# Fitting a nanobody to a Geminicoccus monooxygenase

A leucine on a helix of a Geminicoccus monooxygenase offers its oily side chain to a cluster of nanobody leucines. Around it lie the helices and loops that form our target site. Structures and outcomes alike are computed here, so every shift in binding is a prediction and none is a measurement.

Target sequence: MNHMILVFDFPFDGPWGDEMAAASQGLAEDISTEQGLVWKIWTENRLTKRIGGVHLFNDRDAALRFRDKHLARLKSLGLKDIFAQVYEVNEPLSQITRAPI

Starting nanobody: DVQLVESGGGLVQPGGSLRLSCAASGDTYRVLLYGWYRQAPGKQRELVATILIGGRTNYADSVKGRFTISRDNAKNTVYLQMNSLRPEDTAVYYCNALAVHPGRPDKNYWGQGTLVTVSS

A model of the two together, with the target as the first chain:
Amino acid sequence: MNHMILVFDFPFDGPWGDEMAAASQGLAEDISTEQGLVWKIWTENRLTKRIGGVHLFNDRDAALRFRDKHLARLKSLGLKDIFAQVYEVNEPLSQITRAPI
Amino acid sequence: DVQLVESGGGLVQPGGSLRLSCAASGDTYRVLLYGWYRQAPGKQRELVATILIGGRTNYADSVKGRFTISRDNAKNTVYLQMNSLRPEDTAVYYCNALAVHPGRPDKNYWGQGTLVTVSS
């Protein structure tokens, strides 16, 4: 298995919660069709004003392609200071902690 | 696809006001951002203002405090309220939409443009 985690995290001024979900439905549907994506957890921290996501991919090249595509997209939207990193999964340790991999 | 049709351009005196409208149709649920750009004769097209689908706005320095971008979700219409117009604002104004496409690169859509002339 060639599982990869992609993490995005960046400053964001809102909206949050249900309002964000409504505004981002089209984007979420687009991301759901991304080749190699197993799942995405959309993340928010309203107190520190940060937003992002944790993505599980089943393919390294797919993770890298999406990272580059999504990073370019976020920059086009005027978003800045974007953390975007791809990590290998430690499968034995992750299984012990019941990761959905 | 997304279709954009601008209206509201015209001739106006310096110091005057004008409101541009952009009617969006088609797959508007795919749009992430709407924008207004302008192009004066002999110049490159330049960004004027943007509005994210979630409501956050951004403006070029040259129009801050004078122009306001807004959106009516029910009408799928984006507006540019232009106040305190100057001769330097004379240009063709274009509506823009950036939209997602499953399995393909994101795409910019453009309207046909509407002419704004600011002169005595």

Numbering runs sequentially along each chain, without an antibody scheme. That leucine is target L77, and it meets binder L32 and L33 of CDR1, the first binding loop, and L52 of CDR2. CDR3 lies against target L27, D30, T33 and R73. Each mutant is made from the current lead, the best nanobody so far.

## Along the target's helices

Binder Y29 rests on target G26, and binder I53 on target A23. What happens with Y29→S and I53→F together? Computed binding is about level, and the starting design remains the lead. The serine only grazes target G26, the phenylalanine reaches target M20 as well as A23, and binder R30 gains a salt bridge to target E29. Gains and losses may cancel, though the pair cannot show that.

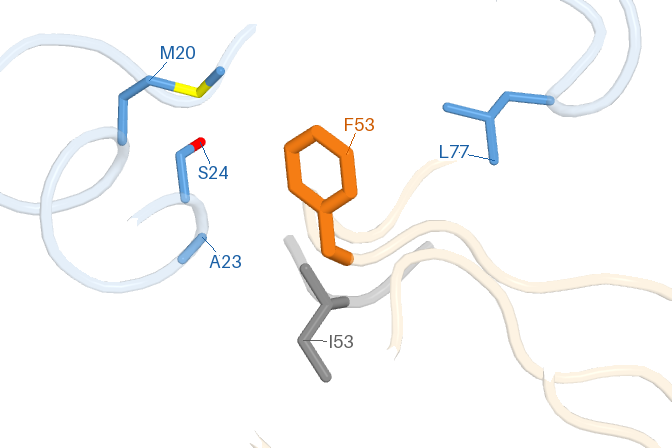
Binder I53→F beside target M20, A23, S24 and L77, with the old side chain gray, the new one orange and target residues blue. Here and below, any dashes link polar atoms that lie close in one sampled model; the text counts only contacts that most of the models share.

Binder L33 sits against target L77. What does L33→F do? Predicted affinity falls sharply, and the substitution is dropped. No reliable pose emerges. Both side chains are hydrophobic, so the ring's size or shape is the likely problem.

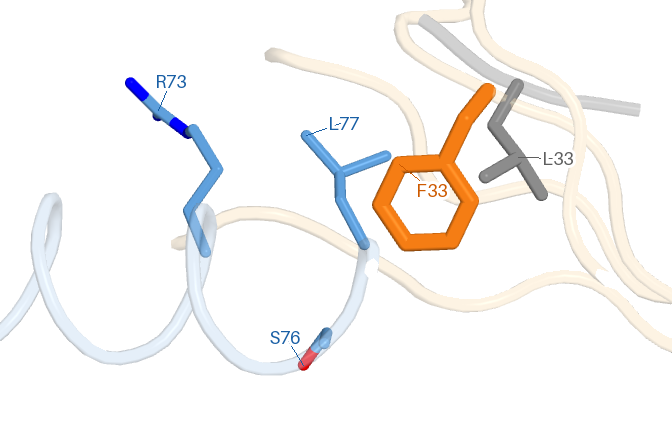
Binder L33→F with target R73, S76 and L77.

In CDR3, P102 leans on target T33. How does P102→I fare? It underperforms in silico, so proline stays. The mutant cannot be placed with confidence, but proline restricts the backbone, and losing it may loosen the loop.

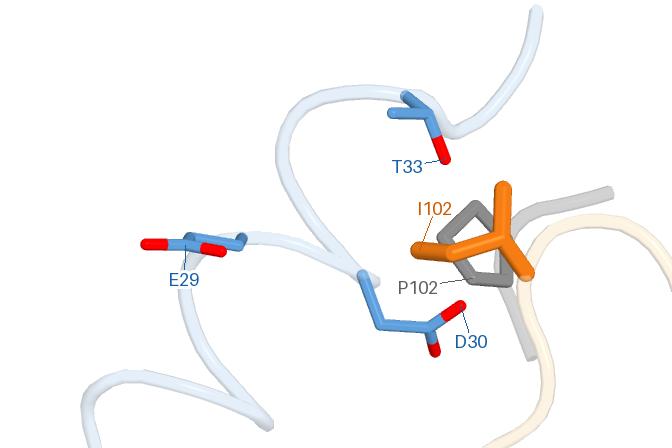
Binder P102→I near target E29, D30 and T33.

Binder H101 brushes target D30, while binder D106 forms a salt bridge with target R73, close to the like charge of D30. What follows from H101→S with D106→E? Computed binding goes far down, and neither is kept. There is no dependable structure to inspect. Glutamate's extra carbon might misplace the charge, but losing the histidine could also matter.

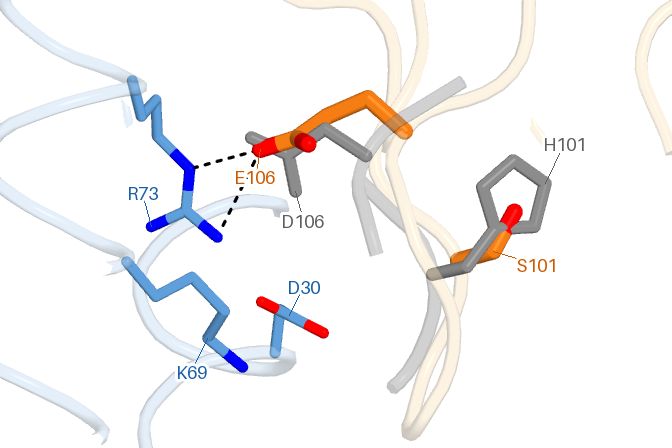
Binder H101→S and D106→E with target D30, K69 and R73.

Binder V100 nestles against target L27 and D30. What about V100→N? This is predicted to diminish binding greatly, and valine is retained. The pose is uncertain, but a polar amide probably makes a poor neighbor for the target's leucine, giving up water without finding a replacement partner.

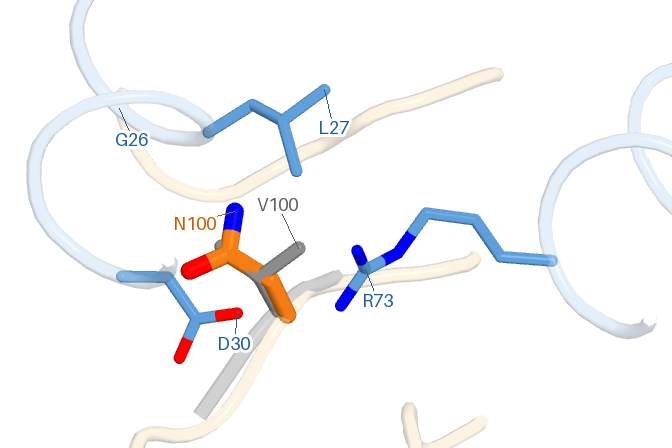
Binder V100→N among target G26, L27, D30 and R73.

Binder L98 only skims target S76 and L77. What does a charge do here, through L98→K? Predicted affinity rises, and this mutant becomes the current lead. Lysine touches the same residues just as lightly, so the contacts do not explain the gain.

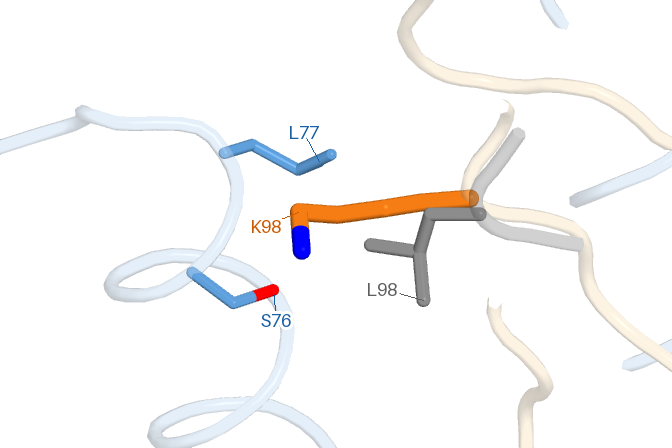
Binder L98→K beside target S76 and L77.

Suppose I53→S shrinks the side chain on target A23, while D106→N neutralizes the partner of target R73. Which way does binding move? Predicted affinity is much lower, and the lead stands. No trustworthy pose is available. Losing a hydrophobic contact, a salt bridge or both could account for the result.

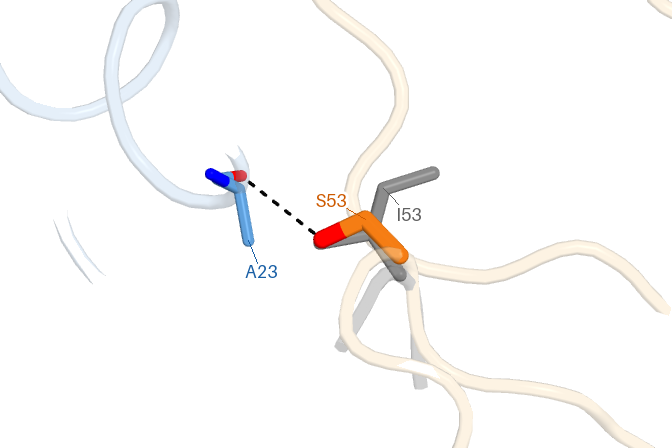
Binder I53→S facing target A23.

## Where the helices meet the loops

Binder R30 has no lasting target contact in the current lead, and binder R56 makes a salt bridge to target D13. What comes of R30→Y with R56→N? Computed binding goes up by a wide margin, and both are carried forward.

Binder Y30 lies on target G26 and hydrogen-bonds to target E29, while binder N56 hydrogen-bonds to the backbone of target G14. Binder Y29 also gains packing against target Q25 and E29 and a hydrogen bond to the latter, although binder P102 leaves target T33. Glycine has no side chain, so target G26 plausibly offers a flat spot for a ring. The credit cannot be divided between the two substitutions.

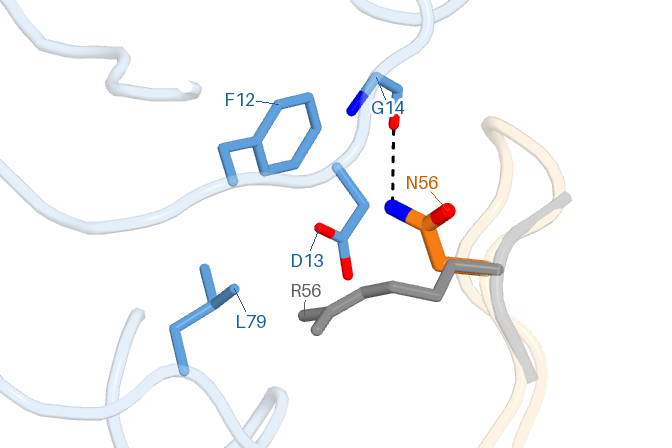
Binder R56→N with target F12, D13, G14 and L79.

With binder L33 on target L77 and binder N56 bonded to target G14, what do L33→Y and N56→W bring? The mutant underperforms badly in silico and is set aside. Tyrosine still meets target L77, and tryptophan exchanges the hydrogen bond for contact with target F12, G78 and L79. That lost bond may matter, or tyrosine may share phenylalanine's apparent misfit at position 33.

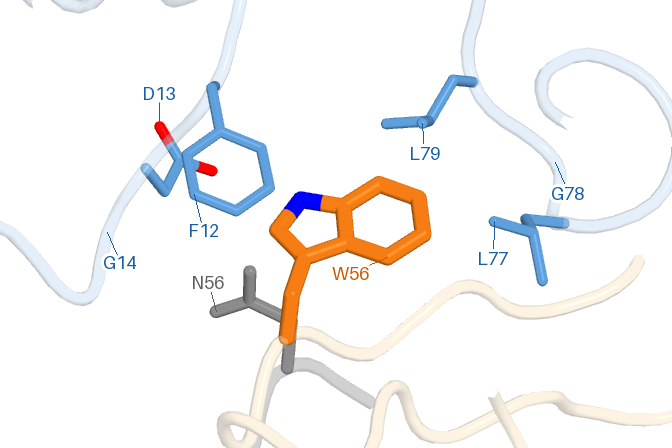
Binder N56→W near target F12, G14, G78 and L79.

## Around target L77 and R73

Binder L32 is tucked among target L27, R73 and L77, and binder D106 pairs with the same arginine. How do L32→F and D106→T perform? Predicted affinity falls steeply, leaving the lead unchanged. Without a credible pose, we can only suspect that the ring crowds its neighbors or that the missing negative charge is costly.

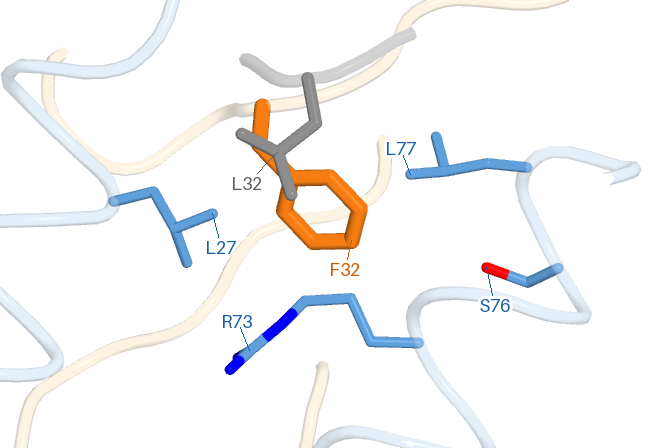
Binder L32→F among target L27, R73, S76 and L77.

What if glutamates face both target L77 and R73, through L33→E and D106→E? Computed binding goes down heavily, and the pair is discarded. The binding geometry is unresolved. A charge against leucine is probably unfavorable, and the longer acid at binder position 106 may add to the cost.

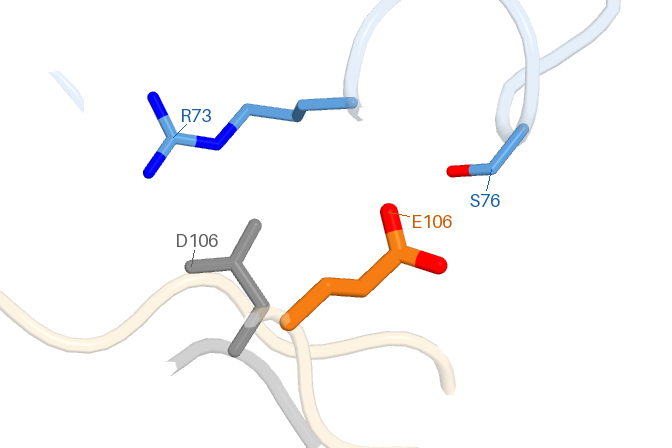
Binder D106→E, laid onto the earlier design's pose, with target R73 and S76.

Binder G54 lightly touches target P15 and A23. What results from G54→K together with L33→T, opposite target L77? Predicted affinity is far lower, so neither is adopted. No convincing pose forms. Threonine may be too short and polar to cover the target leucine, and lysine may not fit where glycine does.

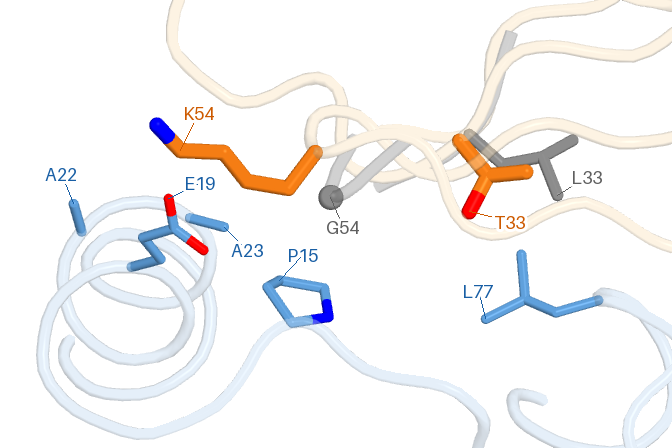
Binder G54→K and L33→T with target P15, E19, A23 and L77.

In the current lead, V100 contacts target L27, D30 and R73, and L33 still meets target L77. How does V100→I with L33→E compare? It is predicted to diminish binding severely, and the lead holds.

Isoleucine keeps target L27 and D30 but not R73, and glutamate stays against target L77. Binder K98 gains a hydrogen bond to the backbone of target S76. However, binder Y30 loses its bond to target E29, and binder L32 and P102 part from target L27 and D30, respectively. An acid in the leucine cluster is a likely cause, though isoleucine is not tested alone.

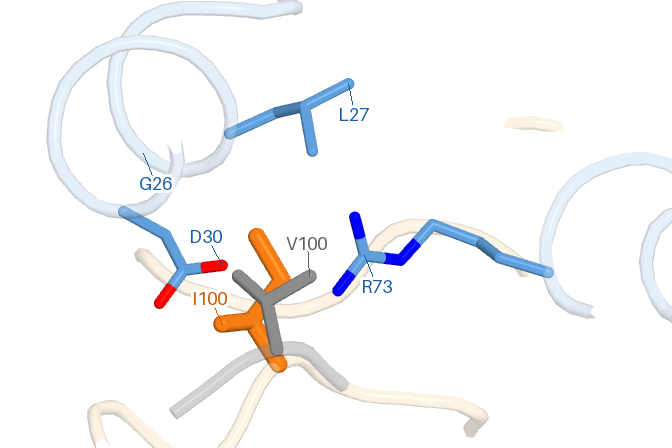
Binder V100→I with target G26, L27, D30 and R73.

## CDR1 and CDR2 across the site

Binder Y29 now lies along target Q25, G26 and E29, hydrogen-bonding to the last. What happens when Y29→S accompanies L33→F at target L77? Computed binding goes down sharply, and both are left behind.

The nanobody shifts. Serine finds no steady partner, while phenylalanine meets target S76 and L77, whose backbones hydrogen-bond to binder Y37 and T50, respectively. Binder Y30 loses target G26 and E29, and binder L32 loses target L77. Since L33→F alone is also very costly, it is the stronger suspect.

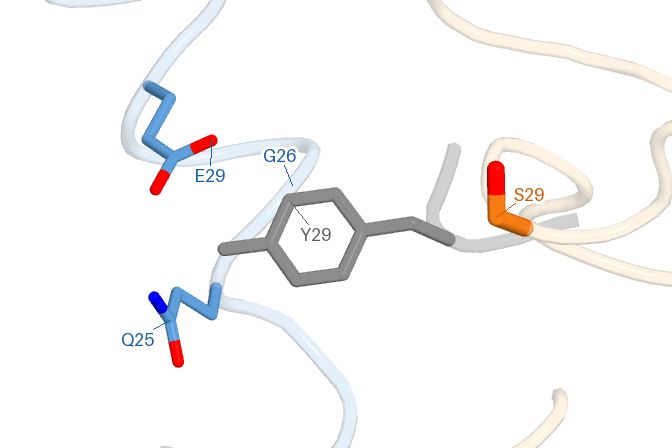
Binder Y29→S beside target Q25, G26 and E29.

Binder I53 touches target A23, while binder G55 has no regular partner. What do I53→F and G55→K do? They are predicted to boost binding, and the mutant takes the lead.

The ring spreads over target F12, P15, M20, A23 and S24. Lysine rests on target P15 and forms a salt bridge with target E19. Elsewhere, binder L52 reaches target L79, binder P102 meets target E29, and the backbone of binder G103 bonds to target D30, while binder L32 loses target R73. A ring in a largely hydrophobic patch and a positive charge beside an acid both seem well matched, but neither is tested alone.

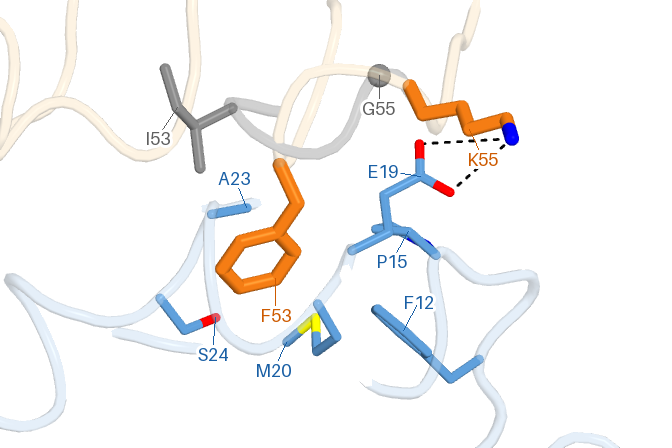
Binder I53→F and G55→K with target F12, P15, E19, M20, A23 and S24.

Binder Y29 covers target Q25, G26 and E29, hydrogen-bonding to the glutamine and glutamate, and binder L52 contacts target L77 and L79. Where do Y29→Q and L52→I take us? This mutant outperforms the current lead in silico and replaces it.

Glutamine makes no persistent contact, and isoleucine keeps only target L79. Binder F53 now reaches target L77, while binder G103 loses a backbone hydrogen bond to target T33. Isoleucine may let the neighboring ring settle better, but the contacts do not clearly explain the gain.

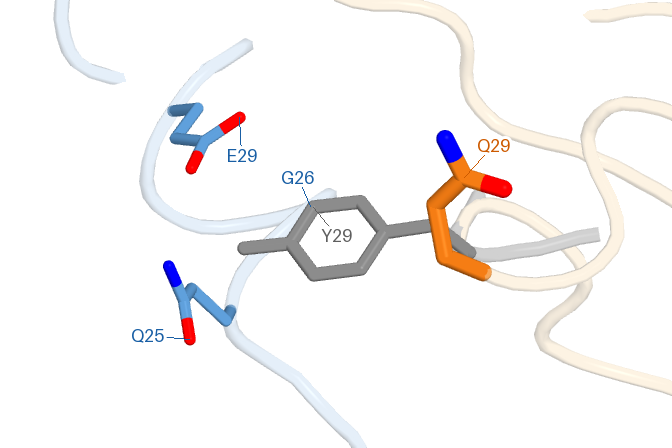
Binder Y29→Q near target Q25, G26 and E29.

## The whole interface

That mutant is the best design overall, with predicted affinity far higher than the start. It carries Y29→Q, R30→Y, L52→I, I53→F, G55→K, R56→N and L98→K, and its interface is modelled with confidence.

Final sequence: DVQLVESGGGLVQPGGSLRLSCAASGDTQYVLLYGWYRQAPGKQRELVATIIFGKNTNYADSVKGRFTISRDNAKNTVYLQMNSLRPEDTAVYYCNAKAVHPGRPDKNYWGQGTLVTVSS

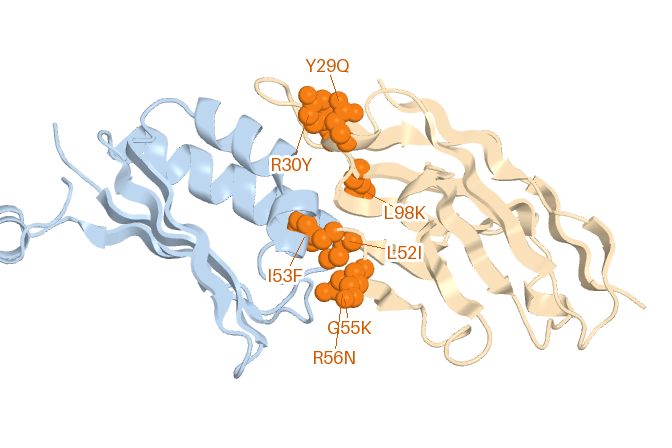
The final complex, with the target pale blue, the binder pale orange and side chains that differ from the start as orange spheres.

The predictions favor an aliphatic center, with binder L32, L33 and V100 covering target L27 and L77. In CDR3 they also favor proline at 102, lysine at 98 for unclear reasons, and probably aspartate at 106, facing target R73.

Around that center, the favored binder residues come from paired substitutions. Y30 lies over target G26, I52 meets target L79, and F53 fills the patch around target F12 and M20. K55 pairs with target E19, and N56 bonds to the backbone of target G14. In this setting, binder position 29 need not touch the target.

The predictions argue most directly against phenylalanine at binder position 33, asparagine at 100 and isoleucine at 102. Every mutant that replaces binder L33 or D106 has much lower computed binding, so both are best preserved, although D106 is only ever changed alongside another residue.